The target is ribosomal silencing factor RsfS from Bacillota, a protein that keeps the two ribosomal subunits from joining. Its binding site here spans a β-sheet face, a neighboring helical stretch and the loops around them.

Target sequence: METKELTQKICEILDFKKAEDITVMDVAELTVIAENFVVATGLNTQHVNSLAENLEDELAKIGVEPIRTEGMREGRWAVLDYGSVIVHIFNDETRLLYSLDKLWGRADNVTKFGRE

Starting binder, a 65-residue minibinder: MSDKEVKELIESLKIMIKNLKGERIARVAKALAQLLAKENPKFAKVLPKLIKEAEVKIEEFKANQ

Structure prediction before any mutation:
Amino acid sequence: METKELTQKICEILDFKKAEDITVMDVAELTVIAENFVVATGLNTQHVNSLAENLEDELAKIGVEPIRTEGMREGRWAVLDYGSVIVHIFNDETRLLYSLDKLWGRADNVTKFGRE
Amino acid sequence: MSDKEVKELIESLKIMIKNLKGERIARVAKALAQLLAKENPKFAKVLPKLIKEAEVKIEEFKANQ
């Protein structure tokens, strides 16, 4: 699946599951580790875990599996690595603590998806 | 980016590196430290140290897998 298509699908799934502040960062010119980061916030520990699990399950239905997952049951910071796209799902406190939007954001590489 | 903003990002990165959960995110942290060092050469003392710390974490995660 192409990076743009995969990124769109990930954002749609997270949005449908009521993730907040869904943000796409194009990092292809900043690092070699991925083409896009997708960052989203869950309302609480349980919602973070649910978002991560539901995303993995929905993508599996279309034959898309992650290379690696980290933090999937922690409820603070789940990482789902799909190769060209790395997904980061935070609770609110951890989202603010690490500020990935600020760390990886540059002039024209950040796009907000859907709801606030 | 102002010097104040860069210092705040460095502090966030320090916390991130202390709380790494696996090899993949440790590599994300290393890549970020390298990017900040490239863009902000006047912080050249602290950022190479953070890169090294992330590298140590990567090797620790590899050894424990």

Binder helix 1 lies along target Leu97, Tyr98 and Leu103, while helix 2 runs from the sheet, near target Arg68 and Glu70, toward Trp104 and Arg106. All structures and binding outcomes here are computed predictions, with nothing measured. Each round makes one mutation in the working design, the best variant so far.

Variant E39P, scored against the target, shows a large loss in predicted affinity. Binder Glu39, in helix 2, forms a salt bridge with target Arg106, whereas the proline variant cannot be placed reliably on the target. Proline removes the charge and tends to break helices, and either effect could be responsible. Glu39 stays.

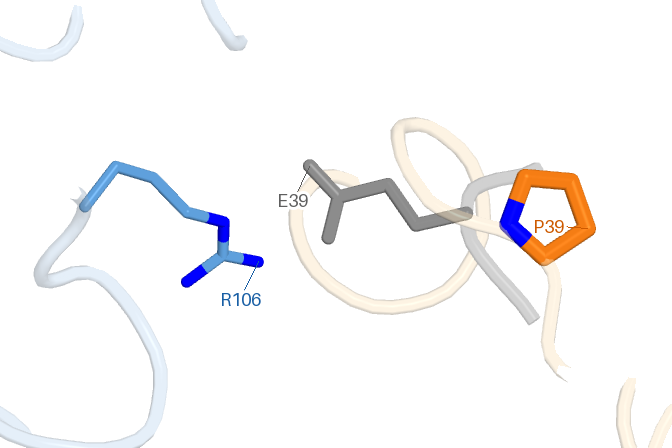
E39P laid onto the earlier design's pose, with the old side chain in gray, the new one in orange and target Arg106 in blue. Only one of the repeated predictions is pictured each time, with dashes for its possible hydrogen bonds; the text goes by what most predictions agree on, which may be fewer bonds.

What I25L does, basically, is leave predicted binding about as it was. Leucine at this helix 2 position rests on target Trp77 and Val79, as isoleucine does, but loses the backbone hydrogen bond to Glu70. Nearby, binder Arg24 gains a hydrogen bond to the backbone of target Ile33, and binder Val28 leaves target Ile33 and Phe37. These shifts may offset one another, and the mutation is not kept.

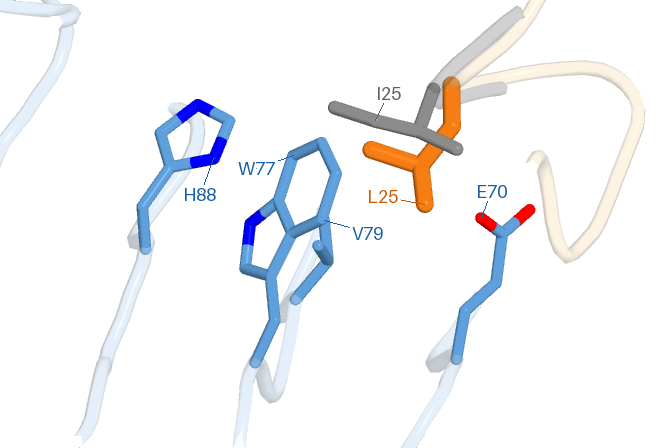
I25L beside target Glu70, Trp77, Val79 and His88.

The L36I variant's modeled grip on the target is hardly tighter or looser than before. Binder Leu36, in helix 2, only grazes target Arg106, and isoleucine makes no consistent contact, so little seems to be at stake in this swap. Leu36 remains.

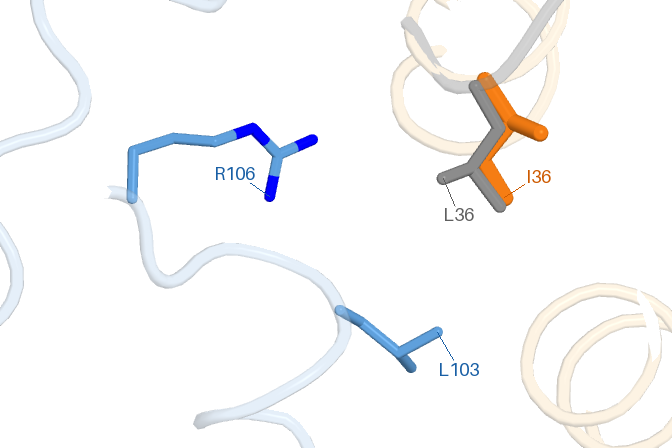
L36I with target Leu103 and Arg106.

Variant I25Q shows a large gain in predicted affinity. Glutamine keeps the backbone hydrogen bond to target Glu70 and the packing against Trp77, gives up Val79, and adds a hydrogen bond to the Trp77 backbone. Its longer, polar side chain may suit a spot where target backbone is accessible. Elsewhere, binder Val28 shifts from target Ile33 to Trp77, binder Arg24 nears target Arg68, and binder Ile15 and Lys21 let go of target Tyr98 and Glu74, respectively. This becomes the working design.

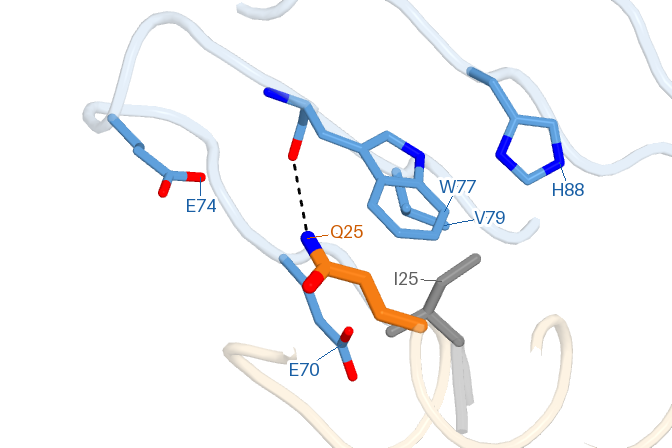
I25Q among target Glu70, Glu74, Trp77, Val79 and His88.

What Q65W does is reduce predicted binding. Gln65, at the binder's C-terminus, hydrogen-bonds to target Arg68, while tryptophan simply leans against that arginine. The bulky ring is apparently a poor substitute for the polar contact, and Gln65 is retained.

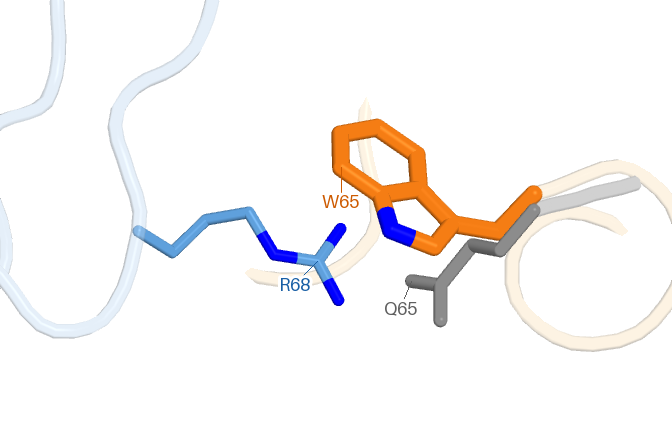
Q65W next to target Arg68.

The Q25M variant's predicted grip is about the same as the working design's. Methionine keeps the backbone bond to target Glu70 and lies against Glu70, Trp77 and Val79, but lacks the hydrogen bond to the Trp77 backbone. That bond therefore looks replaceable. What glutamine and methionine share, unlike isoleucine and leucine, is a longer, more flexible reach, which may be what counts. Gln25 stays.

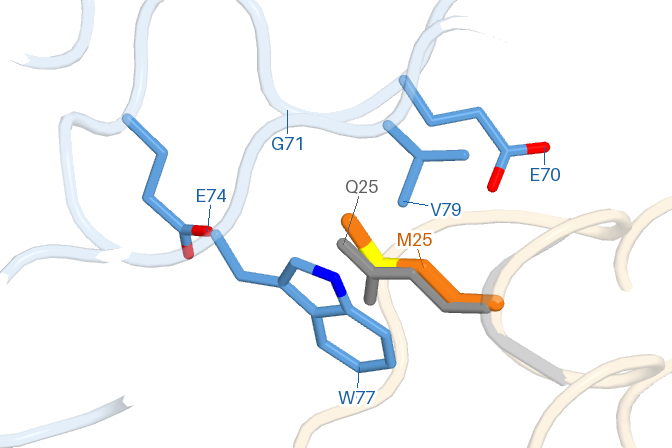
Q25M with target Glu70, Gly71, Glu74, Trp77 and Val79.

Variant L20F comes out with a large loss in computed affinity. Binder Leu20, in the loop between helices 1 and 2, just brushes target Trp77, and phenylalanine presses against it. Binder Val28 moves from target Trp77 to Ile33 and Phe37, and binder Ser12 loses its hydrogen bond to the backbone of target Leu97. The ring may gain its contact at the cost of unseating the helices. Leu20 is kept.

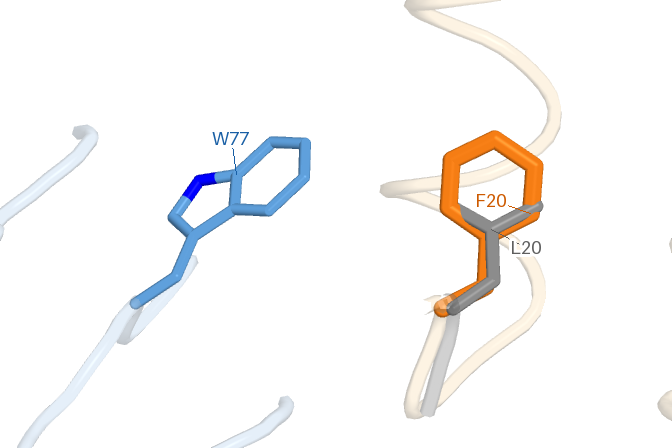
L20F beside target Trp77.

What R24T does is boost predicted binding greatly. Binder Arg24, early in helix 2, forms a salt bridge with target Asp81 but also holds its positive charge near target Arg68. Threonine hydrogen-bonds to both, keeps the backbone bond to Glu70, and nestles against Val79, Asp81 and Ile86. A small, neutral hydroxyl side chain probably suits these oppositely charged neighbors because it engages each without repulsion. R24T joins I25Q in the working design.

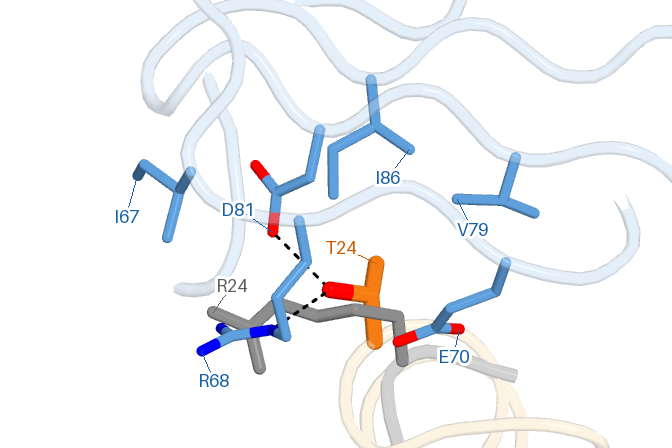
R24T among target Arg68, Glu70, Val79, Asp81 and Ile86.

The T24L variant's modeled grip is far looser than before. Leucine touches target Arg68, Glu70, Val79 and Asp81 and preserves the backbone bond, but its side chain cannot hydrogen-bond. Covering charged groups with hydrocarbon, without offering them a polar partner, is the likely cost. Thr24 remains.

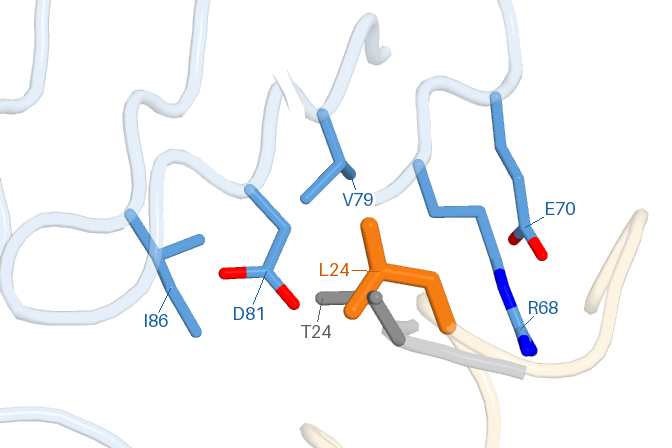
T24L with target Arg68, Glu70, Val79, Asp81 and Ile86.

Variant T24S shows essentially no change in predicted affinity. Serine keeps the hydrogen bonds to target Arg68 and Asp81 but, lacking threonine's methyl group, no longer reaches Val79 or Ile86. This suggests that the hydroxyl matters more than the extra packing. The working design keeps threonine.

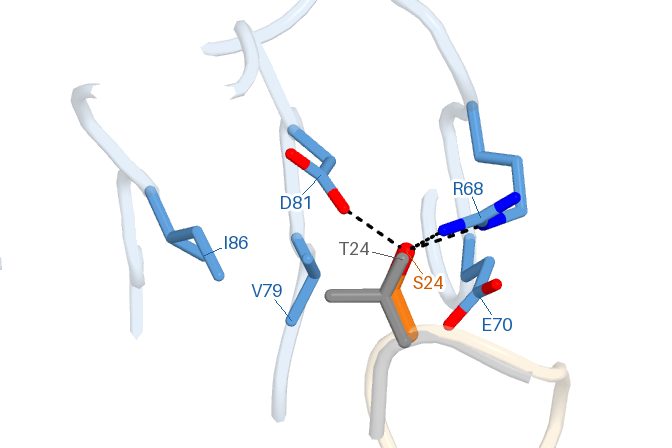
T24S near target Arg68, Glu70, Val79, Asp81 and Ile86.

What L32T does, basically, is boost predicted binding. Binder Leu32, midway along helix 2, sits against target Leu103 and Trp104. Threonine holds on to Leu103 and exchanges the packing against Trp104 for a hydrogen bond to it. Either that bond or the compact, β-branched shape could explain the gain. L32T is carried forward.

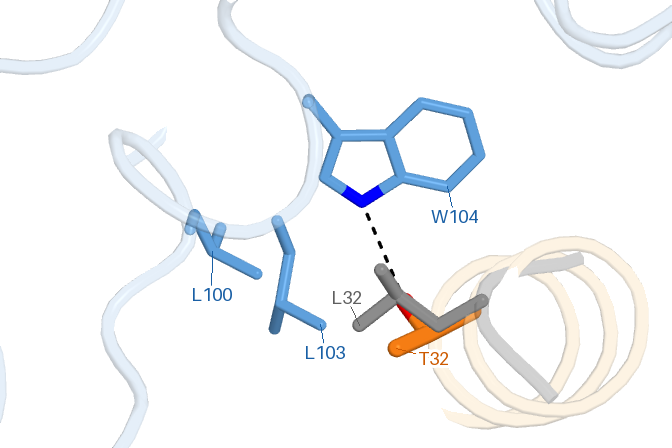
L32T beside target Leu100, Leu103 and Trp104.

The T24F variant's grip is predicted to be much looser. Phenylalanine spreads over target Arg68, Glu70, Val79, Asp81 and Ile86, but the hydroxyl's hydrogen bonds disappear, and binder Glu23 loses its salt bridge with target Arg68. As with leucine, hydrophobic bulk seems unable to replace polar pairing here. The mutation is dropped.

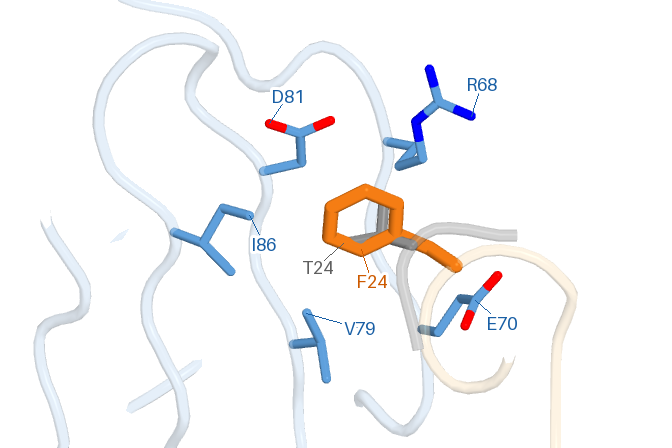
T24F among target Arg68, Glu70, Val79, Asp81 and Ile86.

Variant K21R, scored against the target, shows little change in expected affinity. In the binder's loop, Lys21 touches target Gly71, while arginine turns to form a salt bridge with Glu74. Charge pairs on flexible loops often add little because water competes for them, which may apply here. Lys21 stays.

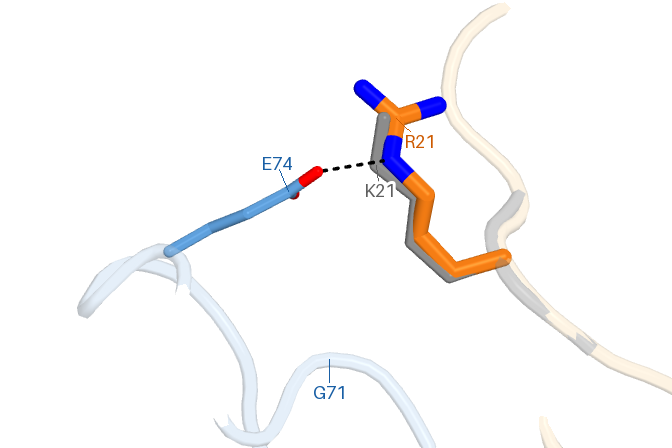
K21R with target Gly71 and Glu74.

What M16I does is leave modeled binding roughly where it was. Both side chains, on binder helix 1, lie against target Trp77 and Tyr98, so this aromatic patch appears to accept either hydrophobic shape. Binder Ser12 and Ile15 also pick up contact with target Tyr98, to no clear benefit. Met16 is retained.

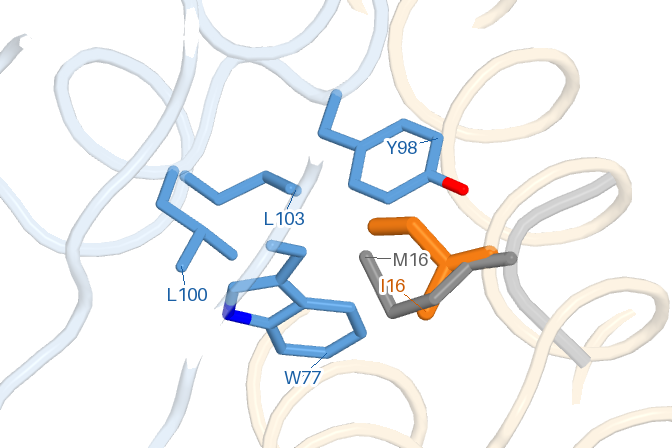
M16I near target Trp77, Tyr98, Leu100 and Leu103.

The I15M variant's predicted grip is about as tight as before. Binder Ile15, in helix 1, rests on target Leu97, whereas methionine only skims Leu97 and Tyr98. The lighter contact has no evident cost, suggesting a minor role for this position. Ile15 remains.

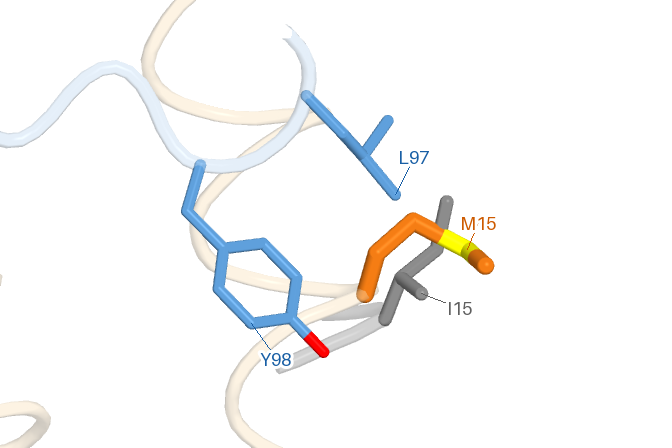
I15M beside target Leu97 and Tyr98.

Variant T32I brings no real change in computed affinity. Isoleucine fits against target Leu103 and Trp104 without threonine's hydrogen bond. Since it matches threonine, while leucine does worse with the same partners, β-branching is a more plausible common advantage than the bond itself. Thr32 stays.

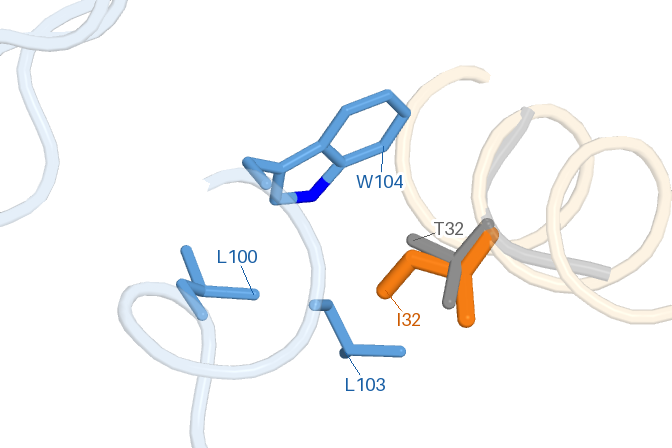
T32I with target Leu100, Leu103 and Trp104.

What R27N does is leave predicted binding much as it was. Binder Arg27, in helix 2, sits near the like charge of target Arg68, and asparagine removes that charge while making only glancing contact with Ile33 and Arg68. The contacts do not explain why this fails to help. Arg27 is kept.

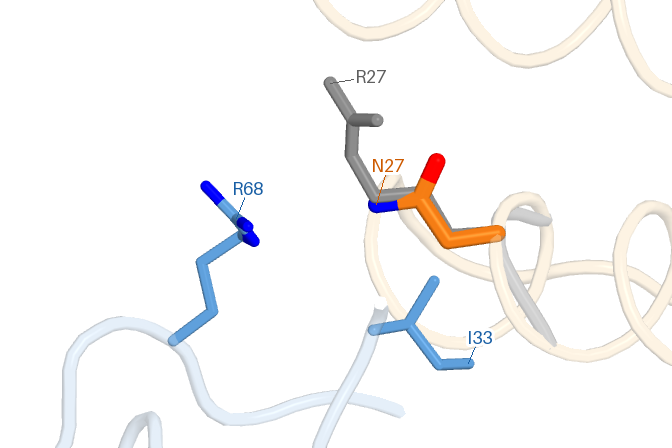
R27N near target Ile33 and Arg68.

The best design overall is R24T/I25Q/L32T, which has a confidently modeled interface and is predicted to bind far better than the start.

Final sequence: MSDKEVKELIESLKIMIKNLKGETQARVAKATAQLLAKENPKFAKVLPKLIKEAEVKIEEFKANQ

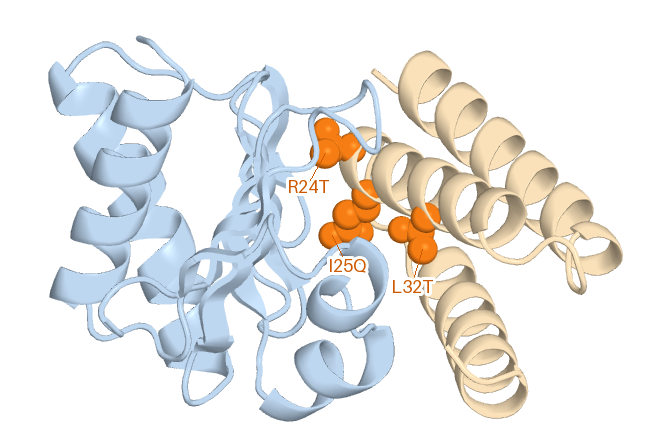
The whole final complex, with the target in pale blue, the binder in pale orange and the R24T/I25Q/L32T side chains as orange spheres.

Against RsfS, the predictions favor a binder whose helix 2 is closely matched to the sheet. Binder position 24 does best with a small hydroxyl side chain, threonine or serine, that links target Arg68 and Asp81. Position 25 prefers a long, flexible one, glutamine or methionine, against target Trp77, while the backbone of positions 23 to 25 hydrogen-bonds to target Glu70. Position 32 favors β-branched threonine or isoleucine beside target Leu103 and Trp104. Helix 1 supplies hydrophobic cover for target Trp77, Leu97 and Tyr98, and tolerates the hydrophobic swaps tried at binder positions 15 and 16.

The predictions also favor keeping binder Glu39 opposite target Arg106 over placing proline there, and they disfavor arginine or bulky hydrophobic residues at 24, phenylalanine at 20 and tryptophan at 65. Added contact alone is a poor guide, since the modeled gains come from side chains whose size and polarity appear to fit their particular patch.